Client: The target is an Hpt domain-containing protein from Raoultibacter.
Target sequence: MLDETQIDDLIAHGVDYRGGVERFGGNAAMFEKFIFRYLDDDHYELLVQAIEAGDAEEGFRVAHTLKGVVGNLSFASYFELLEPLTEALRAGDIDAARPLMPSVAKAHEDVTAALERTRS
Starting nanobody sequence: QVQLVESGGGLVQAGGSLRLSCAASGSIENFNNYGWYRQAPGKQRELVAVILTDGLTNYADSVEGRSTISSDNAKNTVYLQLSSLKPEDTAVYYCNAQSIDPRDPDERDNYWGQGTQVTVSS

Here is the predicted structure of the unmutated complex.
């Protein structure tokens, strides 16, 4: 179970902790297990690779999955940034997707750093 | 719009097994996860197992190693296999489905079935 300082740090960096616990039926222990599994998820790296390759079809598959992952973990601002990215890739529009990546990268880095601080 | 219907509950001897089913219908394409919860008499409802849309699963400690959550996307059905059942597993088991719909950010979709009773006799 995380303490208040750890919870506040997560909230400040994009983890809607209270919404997430509520989503898991008030089970904070289960929610806390799930959020750290994000550190082992590779979909963000696969998304970066698909964008670099100009592969909108692969980019869409990965972005759609990543959106589901961060949504389940209540990474609310990250989820909202992924929505227009996912839709641009669904439409095959790699040129519309590319300028959205810096904000997505920041959201990824924020939650990752906060999770690493909390684990250690 | 969305219905979840549980089945497969019943009376079973300790040490036995059951497979619970949850059939989902309606506008289900946006669901991010399915979960199984249970509520024993006089206790609060507790999470038992979760399956995410990418197939990732997690289990409550009380059923770890004795349960498997799975899905059959062709049938829009989620299963909970329970084995090595104990009297303390006696509860009403509920299916849950959740989605995140950015077009309605103030009210996240959270759907429950009616429940199916599992009774484990010693």
């Amino acid at each position: 179970m995380l303490d208040e300082t750890q919870i506040d740090d997560l909230i400040a960096h994009g983890v809607d902790y209270r919404g997430g616990v509520e989503r898991f039926g008030g089970n904070a222990a289960m929610f806390e297990k799930f959020i750290f599994r994000y550190l082992d998820d590779d979909h963000y790296e696969l998304l970066v690779q698909a964008i670099e390759a100009g592969d909108a079809e692969e980019g869409f598959r990965v972005a759609h999955t990543l959106k589901g992952v961060v949504g389940n973990l209540s990474f609310a601002s990250y989820f909202e940034l992924l929505e227009p990215l996912t839709e641009a890739l669904r439409a095959g529009d790699i040129d519309a997707a590319r300028p959205l990546m810096p904000s997505v990268a920041k959201a990824h880095e924020d939650v990752t750093a906060a999770l690493e601080r909390t684990r250690s | 719009q969305v219905q979840l219907v549980e089945s497969g509950g019943g009376l079973v001897q300790a040490g036995g097994s059951l497979r619970l089913s949850c059939a989902a219908s309606g506008s289900i394409e946006n669901f991010n996860n399915y979960g199984w919860y249970r509520q024993a008499p006089g206790k609060q409802r507790e999470l038992v197992a979760v399956i995410l849309t990418d197939g990732l699963t997690n289990y409550a400690d009380s059923v770890e190693g004795r349960s498997t959550i799975s899905s059959d996307n062709a049938k829009n059905t989620v299963y909970l296999q329970l084995s090595s059942l104990k009297p303390e597993d006696t509860a009403v088991y509920y299916c849950n489905a959740q989605s995140i719909d950015p077009r309605d950010p103030d009210e996240r979709d959270n759907y429950w079935g009616q429940g199916t009773q599992v009774t484990v006799s010693s």
Every structure here, and every verdict on binding, is computed from models of the two chains together; none is a laboratory measurement.

Client: The first step makes Ile100Leu + Pro105Asn, both in CDR3, counting residues sequentially along each chain. What do the old residues do, and what follows?

Consultant: Ile100 packs on the target's Arg23, Gly71 and Phe79, while Pro105 has no steady contact. The changed design is expected to be a stronger binder and becomes the running best. Leu100 now packs on target Gly68, and Asn105 packs on target Arg23. Elsewhere, binder Asp54 no longer sits close to the target's Asp41, and easing that like-charge clash may help. The two substitutions arrive together, so neither can claim the gain.

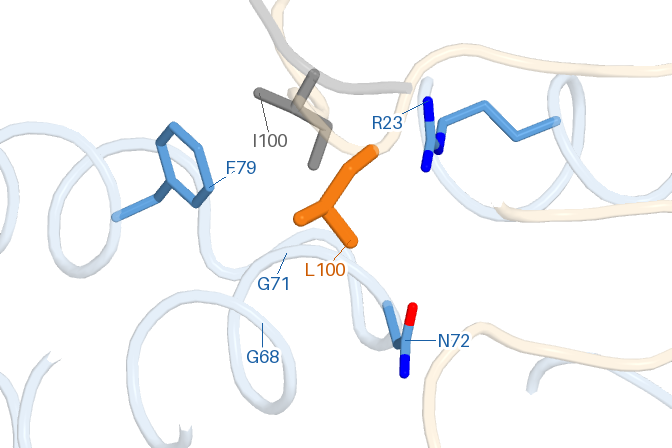
Ile100Leu, with the old side chain in gray, the new one in orange and target residues Arg23, Gly68, Gly71, Asn72 and Phe79 in blue. Dashes in these pictures mark polar contacts in a single prediction; the text goes by what most predictions agree on, which may be fewer bonds.

Client: Next comes Thr53Ser + Asp106Arg + Glu107Leu, the first in CDR2 and the others in CDR3. How does the running best respond?

Consultant: Thr53 hydrogen-bonds to target Asn72; Asp106 and Glu107 touch nothing steadily. The predicted effect is strongly positive, and all three substitutions are carried forward. Ser53 keeps the bond to Asn72, while Arg106 and Leu107 still lack steady contacts. Nearby, the binder's Tyr59 and Pro102 gain backbone hydrogen bonds to target Lys33 and Lys67. The direct contacts don't explain so large a gain. One inference is that shedding two negative charges suits a target that is acidic overall.

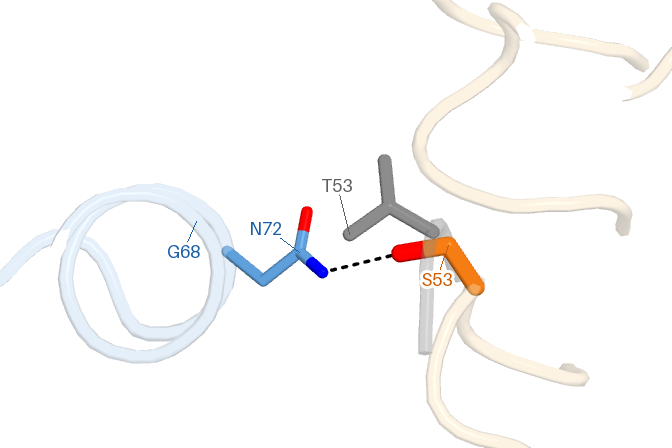
Thr53Ser, shown with target residues Gly68 and Asn72.

Client: What about Ser53Asn + Asn58Leu + Tyr59Arg, all in CDR2?

Consultant: In the running best, Ser53 hydrogen-bonds to target Asn72, Asn58 packs on target Lys33 and Phe34, and the backbone of Tyr59 bonds to Lys33. With the substitutions, the design is expected to be a weaker binder, so the running best stands. Asn53 only brushes Asn72. Leu58 does pack on the target's Phe24, Met30 and Phe34, but Arg59 loses the Lys33 bond and merely grazes Met30. Placing a positive arginine near a positive lysine probably hurts, though the three effects can't be separated.

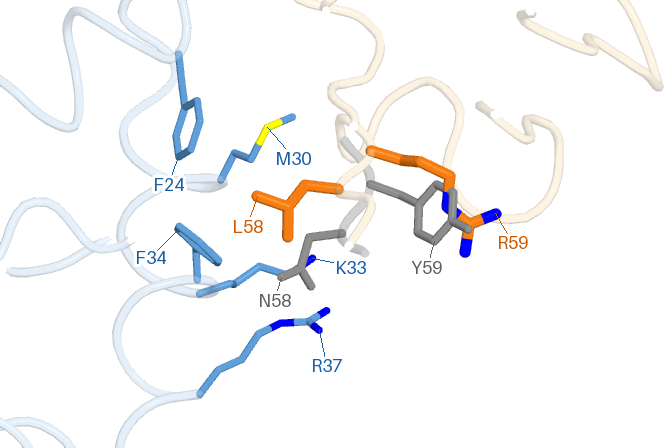
Asn58Leu and Tyr59Arg, shown with target residues Phe24, Met30, Lys33, Phe34 and Arg37.

Client: The next step combines Leu56Gln in CDR2 with Pro102Tyr + Asp104Phe in CDR3. What is at stake there?

Consultant: Leu56 packs on target Phe34 and Arg37, the backbone of Pro102 hydrogen-bonds to target Lys67, and Asp104 lightly touches target Phe79. The predicted effect is strongly negative, and the running best is unchanged. Gln56 keeps only Phe34, and Phe104 finds no steady partner. Tyr102 packs on target Gly71 and Phe79 but gives up the Lys67 bond. Binder Asn105 also loses its hydrogen bond to the backbone of Gly71 and its packing there. Tyrosine's bulk may be displacing this part of the loop.

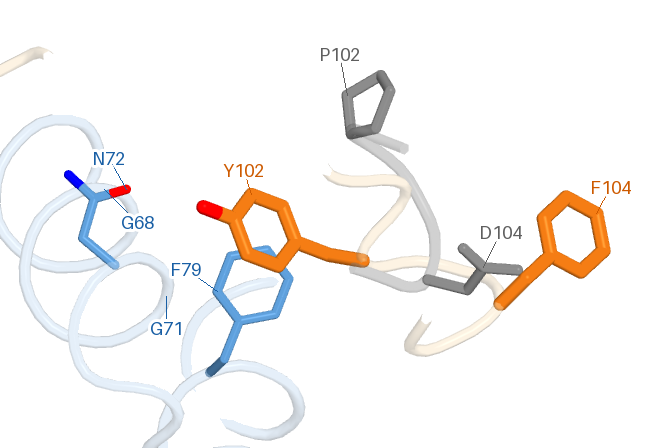
Pro102Tyr and Asp104Phe, with the old binder laid onto the new complex and target residues Gly68, Gly71, Asn72 and Phe79.

Client: Now Leu56Ser + Asn58Gly, which trims two CDR2 side chains. What do they leave behind?

Consultant: They give up Leu56's packing on target Phe34 and Arg37, and Asn58's packing on target Lys33 and Phe34. Predicted binding is essentially unchanged, and the running best stays as it is. Ser56 has only light contact with Phe34 and Arg37; Gly58 has the same with Met30, Phe34 and Arg37. The likely reading is that this edge of the interface contributes little, although two opposing effects could also cancel.

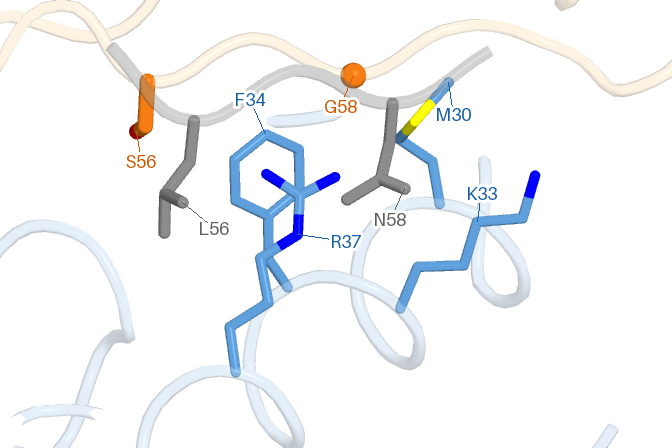
Leu56Ser and Asn58Gly, shown with target residues Met30, Lys33, Phe34 and Arg37.

Client: How does Leu52Phe + Asn58Val in CDR2, with Gln98Lys in CDR3, compare?

Consultant: Leu52 packs on target Phe24, Phe34 and Asn72, Asn58 on target Lys33 and Phe34, and the side chain of Gln98 hydrogen-bonds to the backbone of target Arg23. The combination is expected to be a much weaker binder and is not kept. Phe52 holds the same three contacts, and Val58 reaches Phe24, Met30 and Phe34. Lys98 packs on Arg23 without the hydrogen bond, and binder Ser53 and Tyr59 lose theirs to Asn72 and Lys33. A new salt bridge from binder Arg106 to target Asp16 doesn't compensate. Lysine facing arginine, two like charges, is a plausible part of the cost.

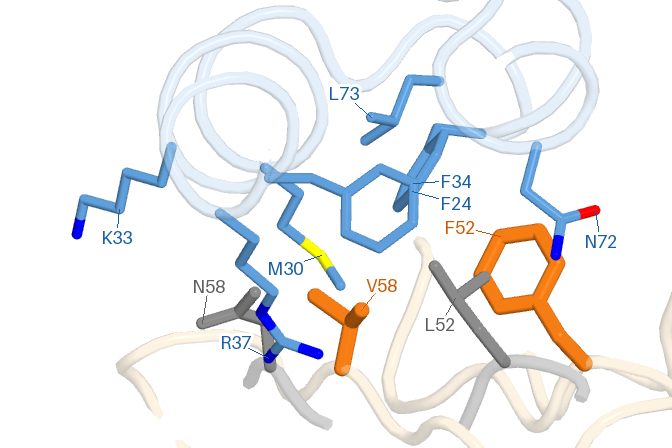
Leu52Phe and Asn58Val, shown with target residues Phe24, Met30, Lys33, Phe34, Arg37, Asn72 and Leu73.

Client: The following step is Asp54Ser + Tyr59Phe, again in CDR2. Does either old side chain have a firm role?

Consultant: Asp54 only grazes target Val69, and Tyr59 bonds to target Lys33 through its backbone. No real change is predicted, so the running best is retained. Ser54 lightly touches Val69 and Asn72, and Phe59 keeps the backbone bond to Lys33. That bond doesn't involve the tyrosine hydroxyl, which may be why removing it costs little. Binder Asn32 does lose a hydrogen bond to target Asn72, without a visible penalty overall.

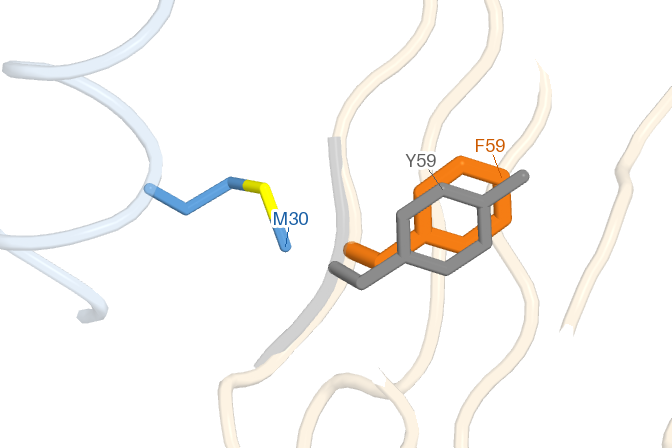
Tyr59Phe, shown with target residue Met30.

Client: And Leu52Phe + Asp104Glu?

Consultant: Leu52 packs on target Phe24, Phe34 and Asn72; Asp104 barely meets target Phe79. This version is expected to be a weaker binder, and the running best holds. Phe52 keeps all three of leucine's contacts, while Glu104 has no steady one. Binder Val50, however, no longer packs on Phe34, just as in the earlier step with Phe52. The larger aromatic ring may be crowding its neighbor, though Glu104 is not ruled out as a contributor.

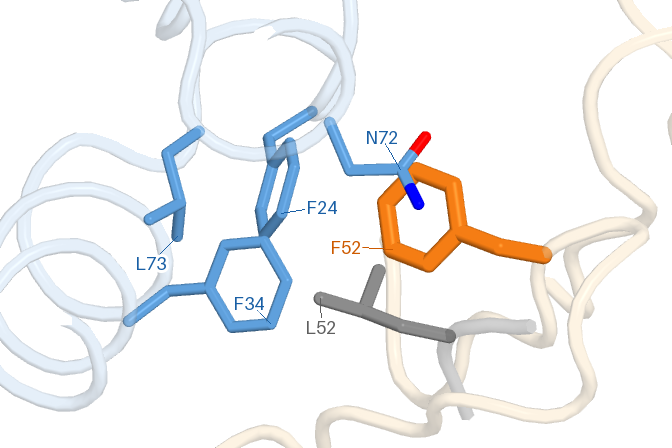
Leu52Phe, shown with target residues Phe24, Phe34, Asn72 and Leu73.

Client: Consider Asn33Ile in CDR1 together with Asn58Gly in CDR2. What changes at the surface?

Consultant: Asn33 has only a light touch on target Arg23, while Asn58 packs on target Lys33 and Phe34. The predicted effect is positive, and both substitutions enter the running best. Ile33 packs properly on Arg23, and the backbone of binder Asn105 gains a hydrogen bond to that same arginine. Gly58 is left with faint contacts to Met30 and Phe34. Isoleucine's larger nonpolar surface probably helps. Gly58 is part of an earlier neutral pair, which points toward Ile33 without proving it.

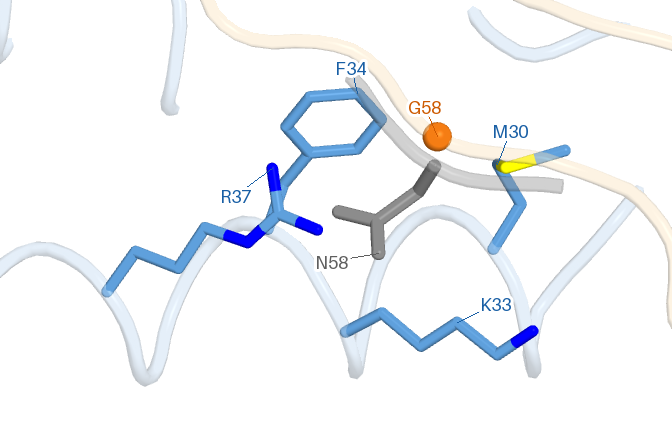
Asn58Gly, shown with target residues Met30, Lys33, Phe34 and Arg37.

Client: From that running best, what does Val50Leu + Pro102Tyr do?

Consultant: Val50, in CDR2, packs on target Phe24 and Phe34; the backbone of Pro102 bonds to target Lys67. The predicted effect is strongly negative, and neither substitution is kept. Leu50 shifts to Phe24 and Met30, and Tyr102 packs on Gly71 and Phe79 without the Lys67 bond. The backbone bonds from binder Tyr59 to Lys33 and from Asn105 to Arg23 also vanish. Tyrosine's size is again a likely problem, but Leu50 may share the blame.

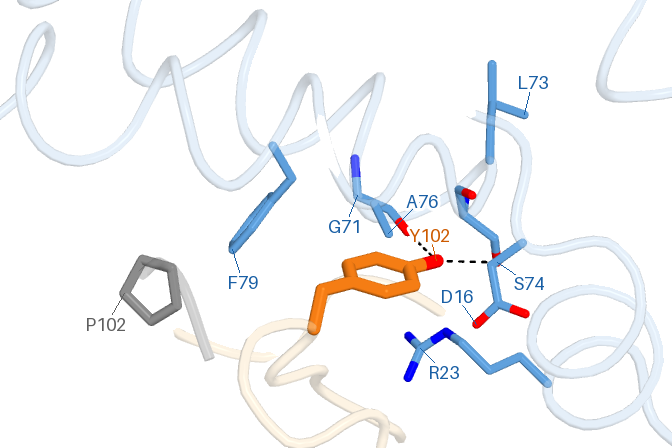
Pro102Tyr, with the old binder laid onto the new complex and target residues Asp16, Arg23, Gly71, Leu73, Ser74, Ala76 and Phe79.

Client: What about a pair of smaller CDR2 side chains, Ser53Ala + Leu56Val?

Consultant: Ser53 hydrogen-bonds to target Asn72, and Leu56 packs on target Phe34 and Arg37. The pair is expected to be a weaker binder, leaving the running best in place. Val56 retains both of leucine's contacts, whereas Ala53 has no steady contact. Alanine lacks the hydroxyl needed for that bond, a probable reason for the loss. Binder Ile33 also stops packing on Arg23, and Tyr59 loses its bond to Lys33.

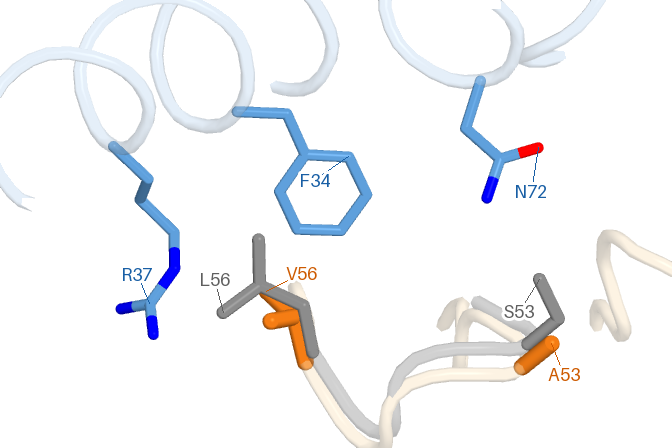
Ser53Ala and Leu56Val, shown with target residues Phe34, Arg37 and Asn72.

Client: The next substitutions are Leu56Pro + Asn105Arg. How much does Asn105 do by now?

Consultant: A good deal. Its backbone bonds to target Arg23, its side chain bonds to the backbone of target Gly71, and it packs on Gly71 and Phe79. Leu56 packs on Phe34 and Arg37. The predicted effect is negative, so the running best remains. Pro56 keeps Phe34 alone. Arg105 forms a salt bridge with target Asp16 but abandons all of asparagine's contacts, and the trade looks unfavorable. Binder Tyr59 and Pro102 lose their backbone bonds too, and Pro56 may contribute.

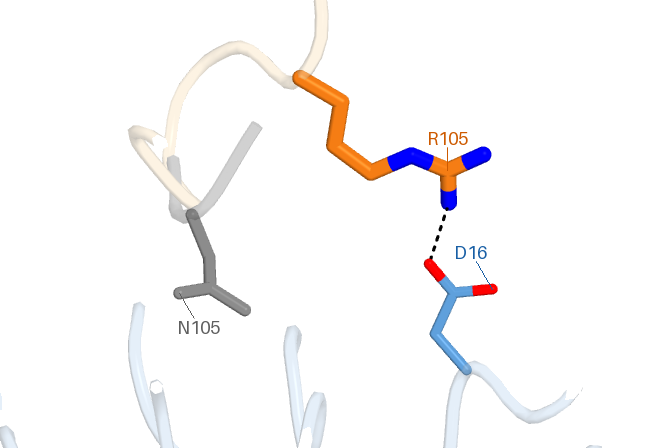
Asn105Arg, with the old binder laid onto the new complex and target residue Asp16.

Client: Then Ile33Gly + Ser53Arg + Leu107Ile, one in each CDR?

Consultant: Ile33 packs on target Arg23, Ser53 hydrogen-bonds to target Asn72, and Leu107 lightly touches Arg23. The result is expected to be a much weaker binder and is set aside. Gly33 and Arg53 have no steady contacts, while Ile107 does pack on Arg23. Glycine offers no side chain to cover that arginine, and arginine at 53 doesn't replace serine's bond. Both losses probably matter, in unknown proportion.

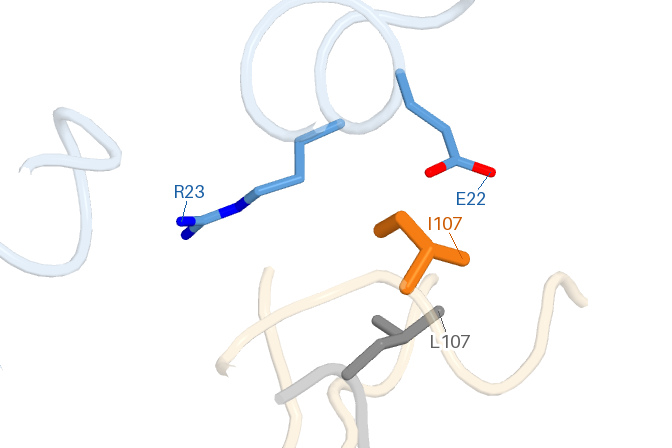
Leu107Ile, shown with target residues Glu22 and Arg23.

Client: How does the running best take Val50Ile + Leu52Asp + Pro102Gly?

Consultant: Val50 and Leu52 both pack on target Phe24 and Phe34, and Pro102's backbone bonds to target Lys67. The predicted effect is strongly negative; nothing is carried forward. Ile50 packs on Phe24, Met30 and Phe34. Asp52 turns to Asn72, bonding and packing there, but leaves both phenylalanines. Gly102 keeps only faint contacts with Lys67, Phe79 and Glu83. A charged side chain beside two aromatic rings is the likeliest fault, though not an isolated one.

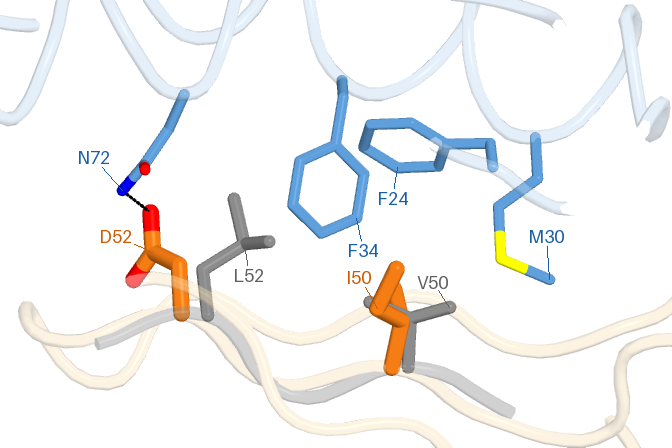
Val50Ile and Leu52Asp, shown with target residues Phe24, Met30, Phe34 and Asn72.

Client: Now Thr57Val + Tyr59Phe in CDR2, with Leu100Asn in CDR3?

Consultant: Thr57 and Tyr59 make backbone hydrogen bonds to target Arg37 and Lys33, and Leu100 packs on target Arg23. The trio is expected to be a far weaker binder, and the running best is untouched. Val57 and Phe59 lose those bonds, keeping slight contacts with Phe34 and Met30. Asn100 touches several target residues, none firmly. Binder Asp61 also loses its salt bridge with Lys33. Polar asparagine may be a poor substitute for leucine's nonpolar packing, but the damage is too widespread to assign.

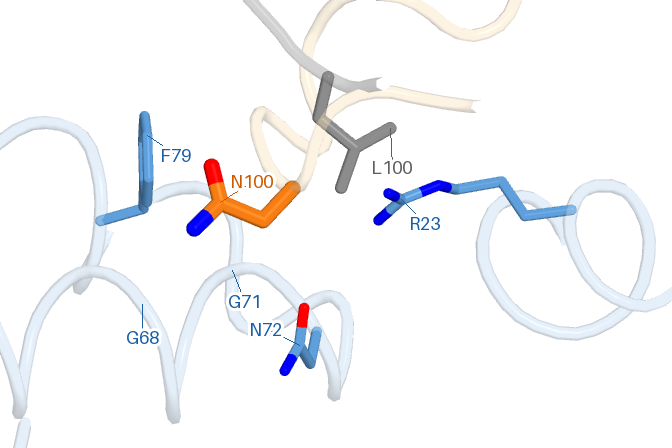
Leu100Asn, shown with target residues Arg23, Gly68, Gly71, Asn72 and Phe79.

Client: What does Leu52Asn + Pro102Tyr change?

Consultant: Leu52 packs on target Phe24 and Phe34, and Pro102's backbone bonds to target Lys67. The predicted effect is strongly negative, and the running best stays. Asn52 barely touches Phe34 and Asn72. Tyr102 packs on Gly71 and Phe79 and even hydrogen-bonds to Asn72, yet binder Asn105 loses its bonds to Arg23 and Gly71. Swapping a nonpolar side chain for a polar one beside the phenylalanines likely adds to the cost of the bulky tyrosine.

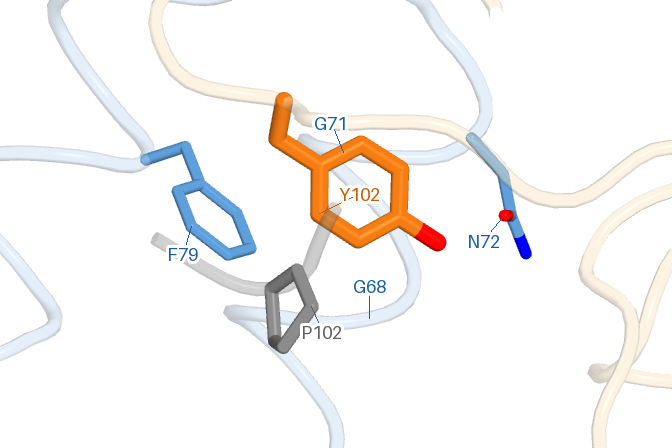
Pro102Tyr, with the old binder laid onto the new complex and target residues Gly68, Gly71, Asn72 and Phe79.

Client: And Asn30Arg in CDR1 + Leu56Ser in CDR2 + Asp109Gly in CDR3?

Consultant: Asn30 and Asp109 have no steady contact; Leu56 packs on target Phe34 and Arg37. This design is expected to be a stronger binder and becomes the running best. Ser56 still packs on Phe34, while Arg30 and Gly109 touch nothing steadily. The contacts don't account for the gain. A more positive binder facing an acidic target is one possible reason, and the three substitutions remain unseparated.

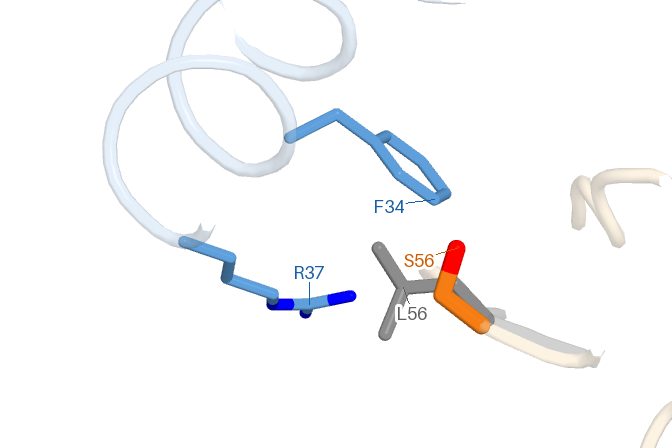
Leu56Ser, shown with target residues Phe34 and Arg37.

Client: Which design is best overall?

Consultant: The one from that step, predicted to bind far better than the starting nanobody.
Final sequence: QVQLVESGGGLVQAGGSLRLSCAASGSIERFNIYGWYRQAPGKQRELVAVILSDGSTGYADSVEGRSTISSDNAKNTVYLQLSSLKPEDTAVYYCNAQSLDPRDNRLRGNYWGQGTQVTVSS

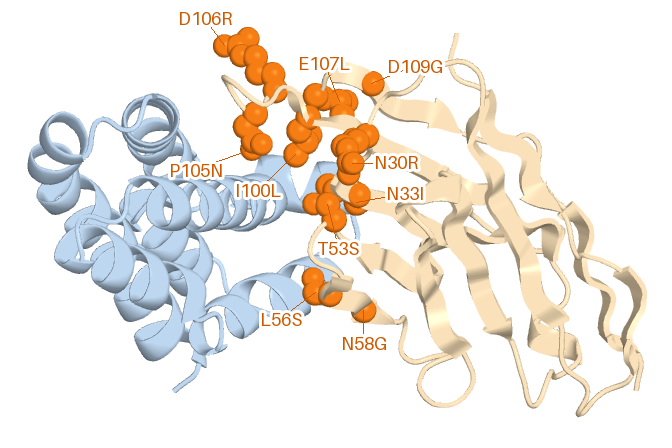
The whole final complex, with the target in pale blue, the binder in pale orange and the side chains that differ from the start as orange spheres.

Client: So what does this target want from a binder?

Consultant: The predictions favor a nonpolar CDR2 center against target Phe24, Met30 and Phe34. Val50 and Leu52 fill it; Phe, Asp and Asn at 52 all appear in weaker designs, as do Leu and Ile at 50, though always alongside other substitutions. Position 53 favors a small hydroxyl side chain that bonds to target Asn72: Ser or Thr does so, while Asn, Ala and Arg do not.

Around target Arg23, the favored set is Ile33, Leu100 and Gln98, with Asn105 linking Arg23 to Gly71. Extra positive charge at 98 or 105 is best avoided. Pro102 suits the Lys67 side, and Tyr there features in three much weaker designs. The backbone bonds of Thr57 and Tyr59 to Arg37 and Lys33 are worth preserving, as are the acidic Asp61 and Glu64 that pair with Lys33.

Positions 56 and 58 seem more forgiving: Ser and Gly are accepted there, and larger side chains bring no clear benefit. Away from direct contact, fewer negative charges at 106, 107 and 109 accompany gains, a trend worth following but not a proven cause.